# Side-chain replacements in a nanobody against an archaeal synthase

The starting design was a 122-residue nanobody set against a helix, a loop and the chain end of the putative 6-carboxy-5,6,7,8-tetrahydropterin synthase from Archaeoglobus fulgidus.

Target sequence: MEEEMIIGISTSFSAAHSIPGHKKCGKVHGHNFKVEVEISGKVKENGMVMDFFDLKRIVNEVVAKFDHTLLNEQIEIPTSENICLRIFSELAEKGLNVRRVRVAENEDKWAEIRR

Starting design: QVQLQESGGGLVQPGGSLRLSCAASGFNIEYFVMSWVRQAPGEGREWVSYIIIILDSTYYARSVKGRFTIARDNVKNTLYLLMDSLKSDDTAVYYCARSYTVPYKPEGYDHWGQGTQVTVSS

The two are predicted to dock like this:
Amino acid sequence: MEEEMIIGISTSFSAAHSIPGHKKCGKVHGHNFKVEVEISGKVKENGMVMDFFDLKRIVNEVVAKFDHTLLNEQIEIPTSENICLRIFSELAEKGLNVRRVRVAENEDKWAEIRR
Amino acid sequence: QVQLQESGGGLVQPGGSLRLSCAASGFNIEYFVMSWVRQAPGEGREWVSYIIIILDSTYYARSVKGRFTIARDNVKNTLYLLMDSLKSDDTAVYYCARSYTVPYKPEGYDHWGQGTQVTVSS
């Protein structure tokens, strides 16, 4: 049985959010969110699953709508979990076989979908 | 074009069972949060159940937990609600809804079906 290769890239966006009702995070504040994405596929005749330039372009198209925005205008409760779900869904809609999405608001705090 | 079409509603006696279906087209349900929401006559919409399909994670409103089961068939691109031990309070129009994130308010759903009527009466 032939196994698929996993490839990944990272990118970031800067945005503000508030978490309604939360003791510490209820006020608007900003983060530089790091986004990690992994996809799977077969290695093609050119030696690639997918060109990394193309993968990064597609991922950046999805995250660009969040950059320099107040996330609450697009996501009702913009926790790292919900941002992660949103990015996962949008990347899958663009045809990627998405295996992992990780959204980190800083080095210490992150959410991840892995399948 | 995103479409959601509910079916399977009807008239049933208290204690009875129904299975609702929601056929989706124009998108793959696997990549979304899919929900059932109901609206009784003269009332607001009440969240019933949701599933984060890629994670196979289900959640239920307290009023239906243990009686209703949300399920899906990814091949048929169809969401289900299996309703058992029905009560008169379950009488409502039942809607299938899609969202990108876990729904907290009705505004968090980006697409709705037309609804199917469930009536529980003797």
């Amino acid at each position: 049985m032939e196994e698929e290769m996993i490839i990944g890239i990272s990118t970031s966006f800067s945005a503000a959010h508030s978490i309604p009702g939360h003791k510490k995070c209820g006020k608007v504040h900003g983060h530089n969110f790091k986004v990690e994405v992994e996809i799977s596929g077969k290695v093609k005749e050119n030696g690639m699953v997918m060109d990394f330039f193309d993968l990064k372009r597609i991922v950046n198209e999805v995250v660009a709508k969040f950059d320099h925005t107040l996330l609450n205008e697009q996501i009702e409760i913009p926790t790292s979990e919900n941002i992660c779900l949103r990015i996962f869904s949008e990347l899958a809609e663009k045809g990627l076989n998405v295996r992992r999405v990780r959204v980190a608001e800083n080095e210490d705090k992150w959410a991840e979908i892995r399948r | 074009q995103v479409q959601l079409q509910e079916s399977g509603g009807g008239l049933v006696q208290p204690g009875g069972s129904l299975r609702l279906s929601c056929a989706a087209s124009g998108f793959n349900i696997e990549y979304f949060v899919m929900s059932w929401v109901r609206q009784a006559p003269g009332e607001g919409r009440e969240w019933v159940s949701y599933i984060i399909i890629i994670l196979d994670s289900t959640y239920y409103a307290r009023s239906v937990k243990g009686r209703f089961t949300i399920a899906r068939d990814n091949v048929k691109n169809t969401l289900y609600l299996l309703m058992d031990s029905l009560k008169s309070d379950d009488t409502a129009v039942y809607y299938c809804a899609r969202s990108y994130t876990v729904p907290y308010k009705p505004e968090g759903y980006d697409h709705w079906g037309q609804g199917t009527q469930v009536t529980v009466s003797s």

Numbering is sequential along each chain, with no antibody scheme. The binder's CDR1 loop (Tyr31, Phe32) lay along the target helix from Phe88 to Glu93, and CDR2 (Ile52, Ile54) covered target Leu85, Phe88 and Arg115. CDR3 ran from Tyr100 on that helix to Tyr104 and Lys105 at target Ile77 and Glu76.

All structures and binding effects were computed rather than measured. Each design made replacements in the parent, the best binder so far, and these were carried forward only where stated.

## Aspartate in place of Thr101

Thr101 in CDR3 had rested against target Asn82. The replacement was predicted to be harmless. Aspartate formed a salt bridge with target Arg86, but binder Val102 lost its backbone hydrogen bond to target Asn82, perhaps cancelling the gain.

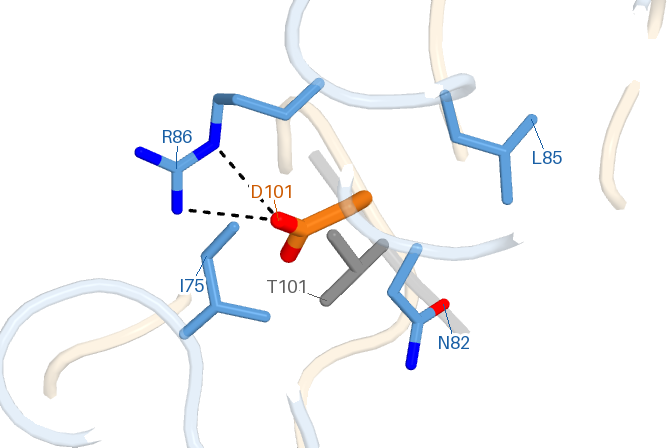
Aspartate (orange) in place of Thr101 (gray), with target Asn82 and Arg86 (blue). In every panel, a dashed line is a polar contact in that particular model; a bond that most other predictions lack is treated as absent in the text.

## Methionine in place of Ile54, serine in place of Thr101, asparagine in place of Tyr104

Ile54 had touched target Phe88 and Arg115, Thr101 target Asn82, and Tyr104 target Ile77. Together the replacements were predicted to be slightly harmful. Ser101 kept its contact and Asn104 added hydrogen bonds to target Glu76, but Met54 lost target Arg115, possibly a poorer fit for the unbranched chain.

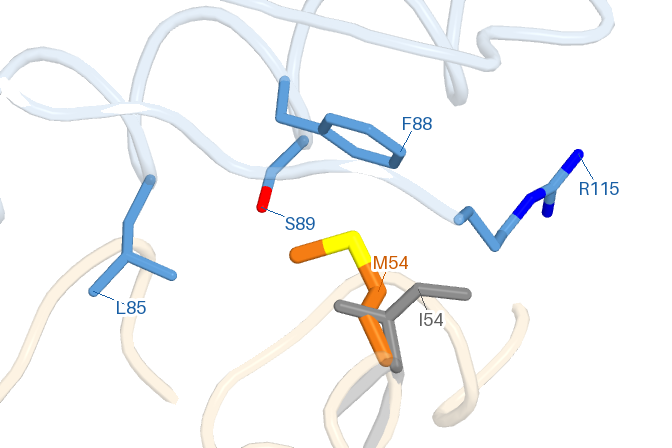
Methionine in place of Ile54, with target Phe88 and Arg115.

## Aspartate in place of Tyr31

Tyr31 in CDR1 had lain against target Phe88 and Ala92, with a backbone hydrogen bond to Ser89. This replacement was harmless in the prediction. Aspartate exchanged the Phe88 contact for a salt bridge to target Arg115, apparently an even trade.

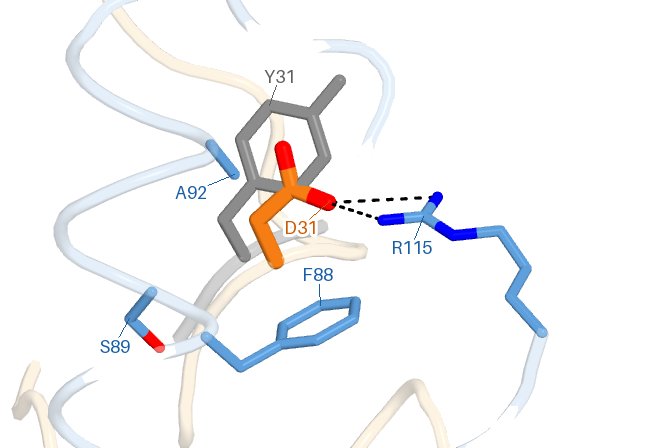
Aspartate in place of Tyr31, with target Phe88 and Arg115.

## Leucine in place of Tyr31

The same tyrosine had covered target Phe88 and Ala92. Leucine was also predicted to be harmless. It met target Ala92 and Glu93 and kept the backbone bond, suggesting that the aromatic ring was dispensable.

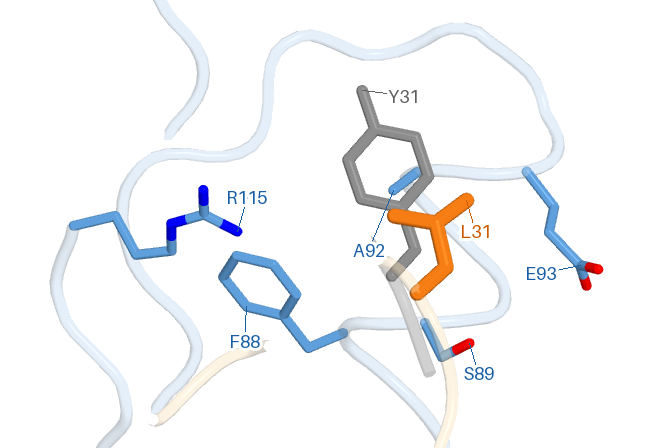
Leucine in place of Tyr31, with target Ala92 and Glu93.

## Lysine in place of Asn28, asparagine in place of Tyr31, valine in place of Pro103

Tyr31 had sat on the target helix, while Asn28 in CDR1 and Pro103 in CDR3 had no lasting contacts. The combination was predicted to be very helpful, and this design became the parent.

Asn31 hydrogen-bonded to target Arg115, Val103 grazed target Glu76, and Lys28 found no steady partner. Binder Thr101 gained target Ile75, and Tyr104 a backbone hydrogen bond to target Glu76. Removing proline's backbone constraint may have let CDR3 settle, but no single replacement could be credited.

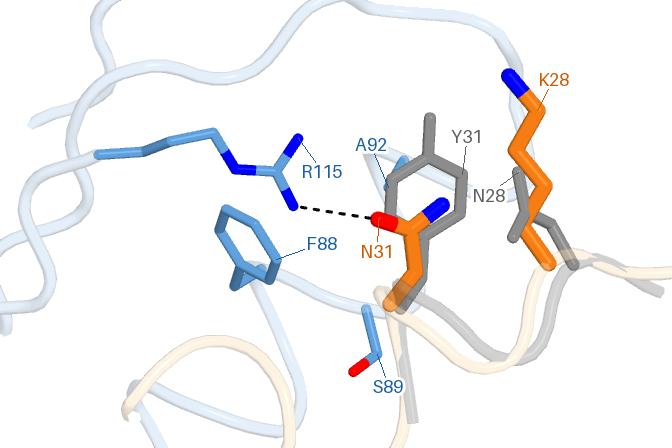
Asparagine in place of Tyr31 and lysine in place of Asn28, with target Ser89 and Arg115.

## Serine in place of Ile54

Ile54 in CDR2 had nestled among target Phe88, Ile113 and Arg115. Serine was predicted to be harmful. It kept only Phe88, and binder Asn31 and Arg98 lost their bonds to target Arg115 and Glu93, respectively. A small polar group probably covered this largely nonpolar patch poorly.

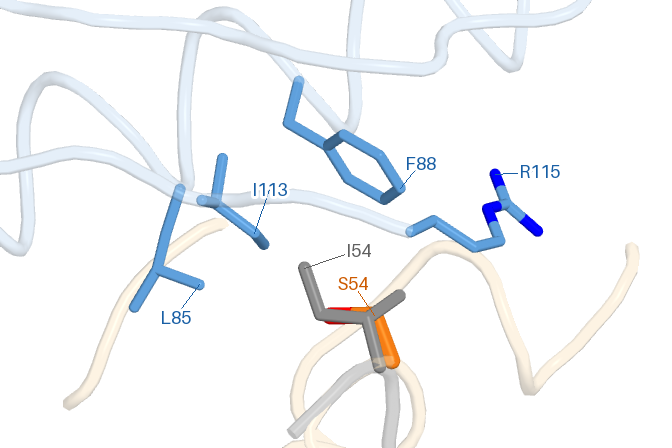
Serine in place of Ile54, with target Phe88, Ile113 and Arg115.

## Tryptophan in place of Asn31, leucine in place of Thr101, isoleucine in place of Tyr104

Asn31 had bonded to target Arg115; Thr101 had touched target Ile75, Asn82 and Arg86, and Tyr104 target Ile77. The prediction marked this set as harmful. Leu101 kept its contacts, but Trp31 lost the Arg115 bond, Ile104 lost Ile77, and binder Lys105 lost its backbone bond to target Glu76. Any of these losses could have contributed.

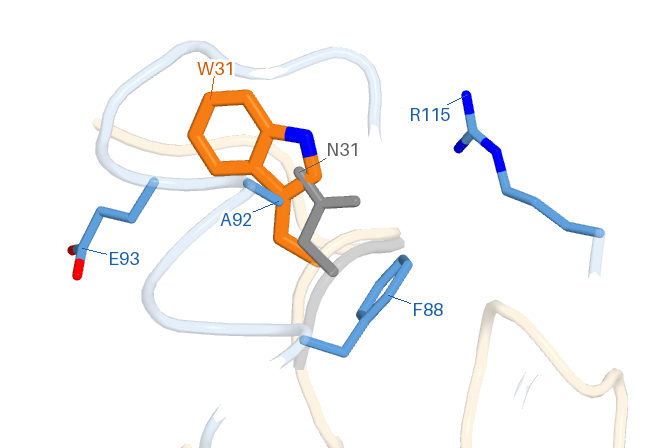
Tryptophan in place of Asn31, with target Ala92, Glu93 and Arg115.

## Tryptophan in place of Asn31, alanine in place of Tyr100, lysine in place of Thr101

Tyr100 had spanned target Arg86, Ser89, Glu90 and Glu93, with binder Asn31 and Thr101 on the same helix. These replacements were predicted to be very harmful. The binder could not be placed reliably, so its new contacts were unknown. Losing the broad ring and bringing a positive charge near target Arg86 were both plausible causes.

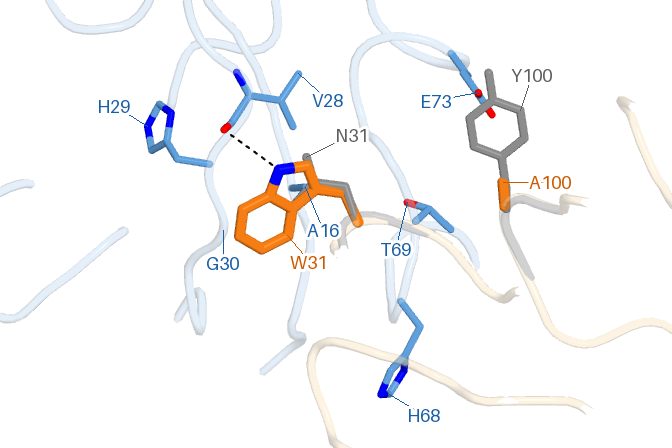
Tryptophan in place of Asn31 and alanine in place of Tyr100, with the parent overlaid on the new pose and target His29 and His68 drawn.

## Arginine in place of Tyr104

Tyr104 had leaned on target Ile77, with a backbone bond to Glu76. Arginine was predicted to be harmful here. Both contacts survived, although binder Thr101 lost target Ile75. A flexible, charged chain may have supported the loop less well than the ring.

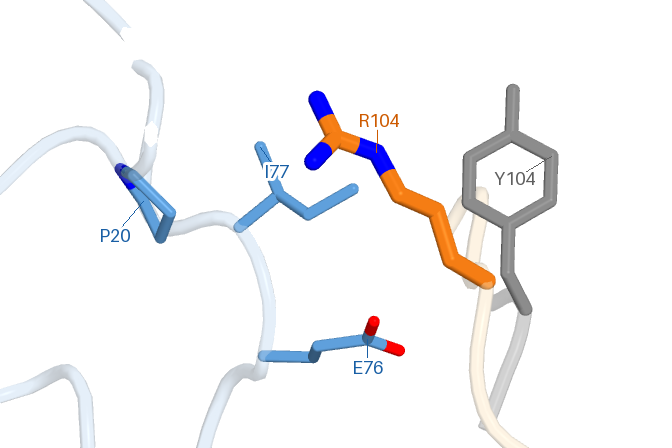
Arginine in place of Tyr104, with target Glu76 and Ile77.

## Valine in place of Ile54

Ile54 had contacted target Phe88, Ile113 and Arg115. Valine was predicted to be slightly helpful and was carried forward. It kept Phe88 and Arg115, while the Ile113 contact dropped out in this model. Its compact, branched shape may have fitted more easily, though the contacts did not explain the gain.

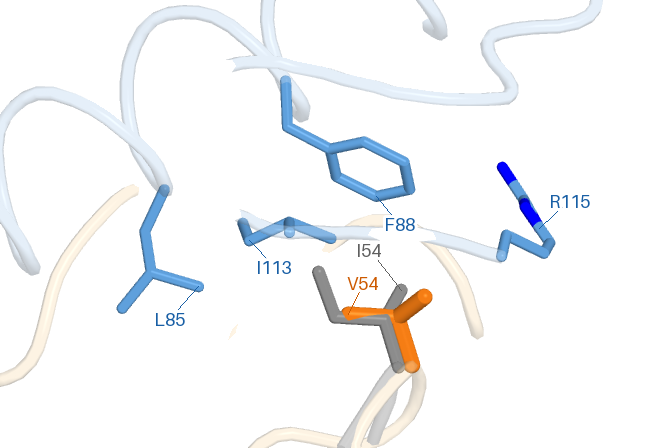
Valine in place of Ile54, with target Phe88, Ile113 and Arg115.

## Isoleucine in place of Val102

Val102 in CDR3 had made only a backbone hydrogen bond to target Asn82. Predicted to be slightly helpful, this replacement joined the parent. Isoleucine kept the bond and also pressed against Asn82, probably because its extra carbon extended its reach.

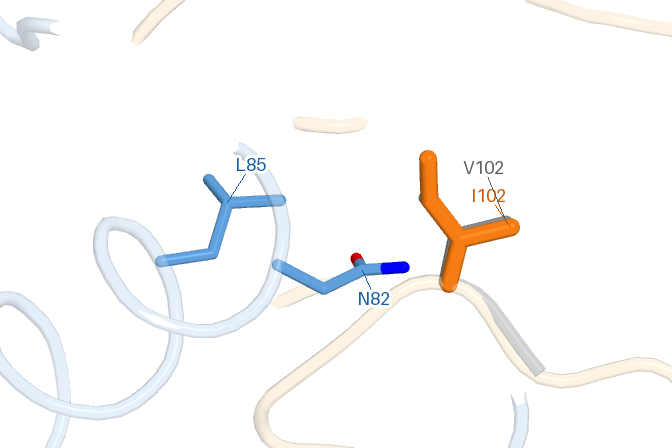
Isoleucine in place of Val102, with target Asn82 and Leu85.

## Tyrosine in place of Asn31, isoleucine in place of Val54, arginine in place of Tyr104

In this parent, Asn31 had met target Ser89 and Ala92; Val54 target Phe88, Ile113 and Arg115; and Tyr104 target Glu76 and Ile77. The combination was predicted to be harmful. Positions 31 and 104 kept their partners, while Ile54 exchanged target Arg115 for Leu85, which binder Ile52 lost. Arg104, unfavorable alone, probably contributed.

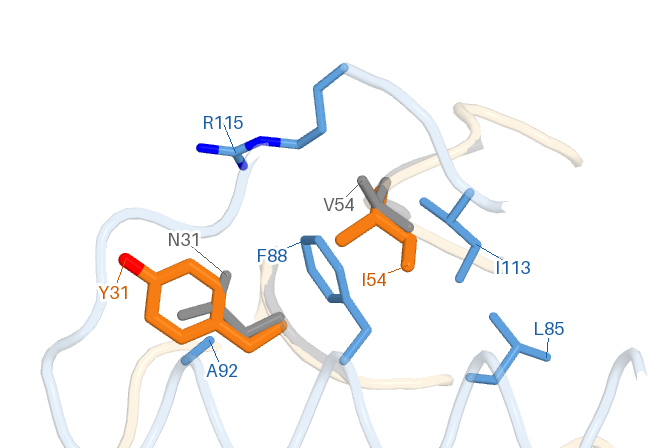
Isoleucine in place of Val54 and tyrosine in place of Asn31, with target Leu85, Phe88 and Ala92.

## Histidine in place of both Phe32 and Arg98, glutamate in place of Thr101

Phe32 had touched target Ser89 and Glu93, Arg98 had a salt bridge to that glutamate, and Thr101 had met target Ile75, Asn82 and Arg86. The predicted effect was harmful. Glu101 added a salt bridge to target Arg86, but His32 only brushed the helix and His98 lost contact. Shorter than arginine and mostly neutral, histidine was probably a poor partner for Glu93.

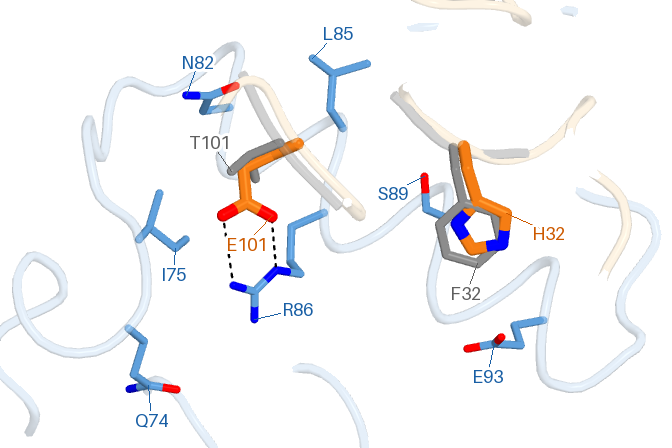
Glutamate in place of Thr101 and histidine in place of Phe32, with target Arg86 and Glu93.

## Methionine in place of Leu55, glutamine in place of Ile102, arginine in place of Lys105

Leu55 had skimmed target Ile113, while Ile102 and Lys105 had backbone bonds to target Asn82 and Glu76, respectively. Together these replacements were predicted to be harmless. Both bonds persisted, and Gln102 added another to Asn82, perhaps offsetting helix contacts lost by binder Phe32 and Tyr100.

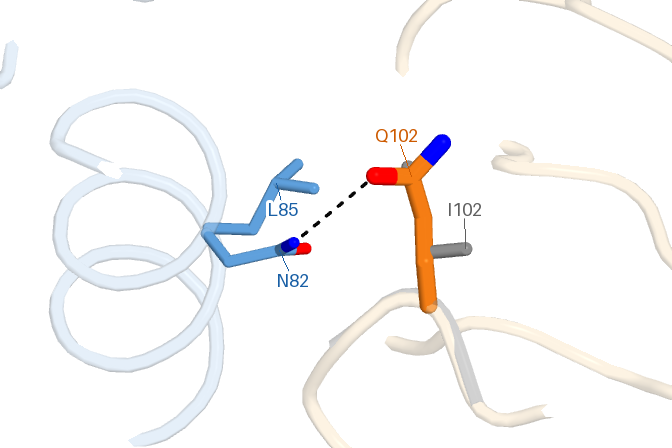
Glutamine in place of Ile102, with target Asn82 and Leu85.

## Aspartate in place of Asn31, isoleucine in place of Val54, leucine in place of Tyr100

Asn31 had touched target Ala92, Val54 had covered the target's Phe88 patch, and Tyr100 had hydrogen-bonded to target Glu93. This set was predicted to be harmful. Asp31 gained a salt bridge to target Arg115 and Ile54 kept the patch, but Leu100 lost Glu93. The missing tyrosine hydroxyl and the return to Ile54 may both have mattered.

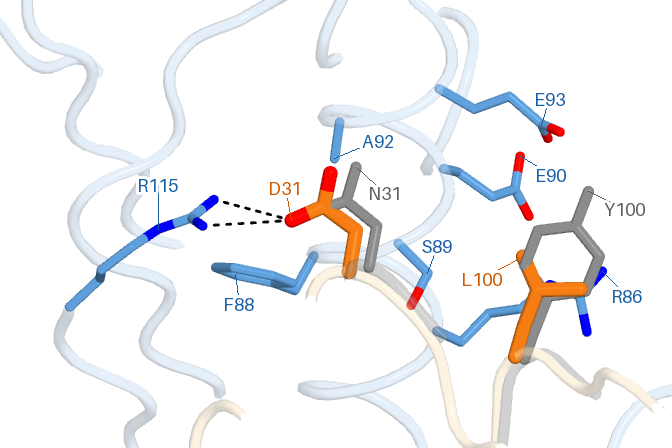
Leucine in place of Tyr100 and aspartate in place of Asn31, with target Glu93 and Arg115.

## Glutamine in place of Asn31, valine in place of Ile52, histidine in place of Val103

Asn31 had met target Ser89 and Ala92, Ile52 target Leu85, and Val103, faintly, target Glu76. The replacements were harmful in the prediction. Gln31 and Val52 kept those partners and His103 gained a hydrogen bond to Glu76, so the contacts left the result unexplained.

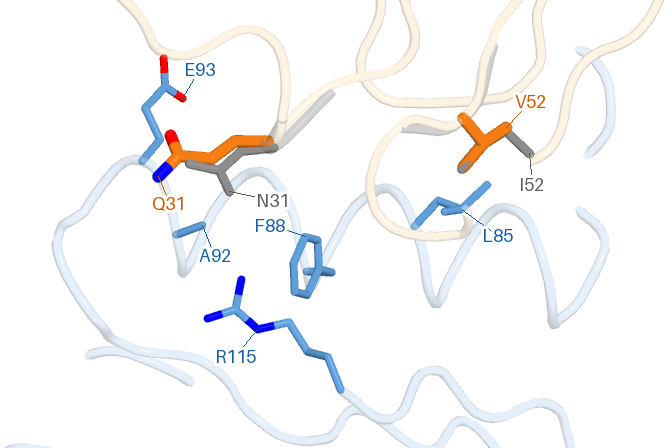
Glutamine in place of Asn31 and valine in place of Ile52, with target Leu85 and Ala92.

## Arginine in place of Val103

Val103 had scarcely reached target Glu76. Arginine was predicted to be harmless. It formed a salt bridge with that glutamate, but the cost of stripping water from both charges may have absorbed the benefit.

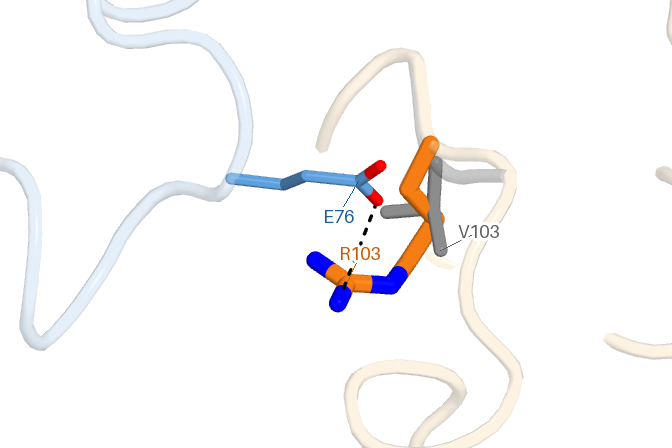
Arginine in place of Val103, with target Glu76.

## The final design and what this target wants

The best design carried Lys28, Asn31, Val54, Ile102 and Val103, together predicted to be very helpful relative to the start.

Final design: QVQLQESGGGLVQPGGSLRLSCAASGFKIENFVMSWVRQAPGEGREWVSYIIIVLDSTYYARSVKGRFTIARDNVKNTLYLLMDSLKSDDTAVYYCARSYTIVYKPEGYDHWGQGTQVTVSS

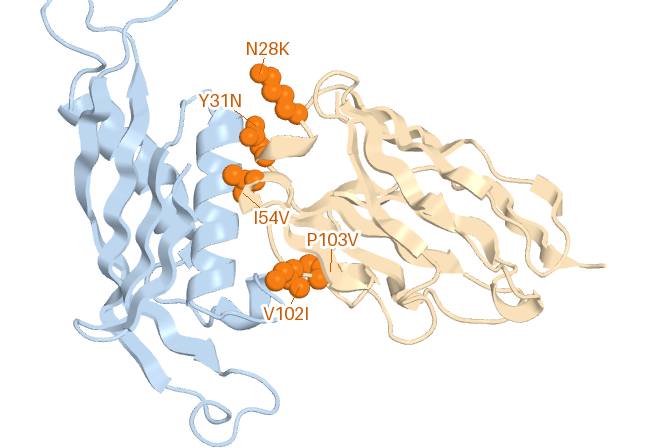
The final complex, with the target pale blue, the binder pale orange and the replaced side chains as orange spheres.

Along the target helix, the predictions favored binder Tyr100, Phe32 and Arg98: two aromatic rings and a positive charge around target Glu93, although none was replaced alone. They favored a small, branched, nonpolar residue at binder position 54 against target Phe88, with binder Ile52 nearby on Leu85. In CDR3 they favored Ile102 against target Asn82 and Tyr104 over target Ile77, with backbone hydrogen bonds to target Asn82 and Glu76.

Binder positions 31, 101 and 103 tolerated some variety, but new salt bridges there brought no predicted gain, and Lys28, Asn31 and Val103 were supported only as a group. The predictions argued against serine at 54, arginine at 104, and combinations that stripped contacts from target Glu93.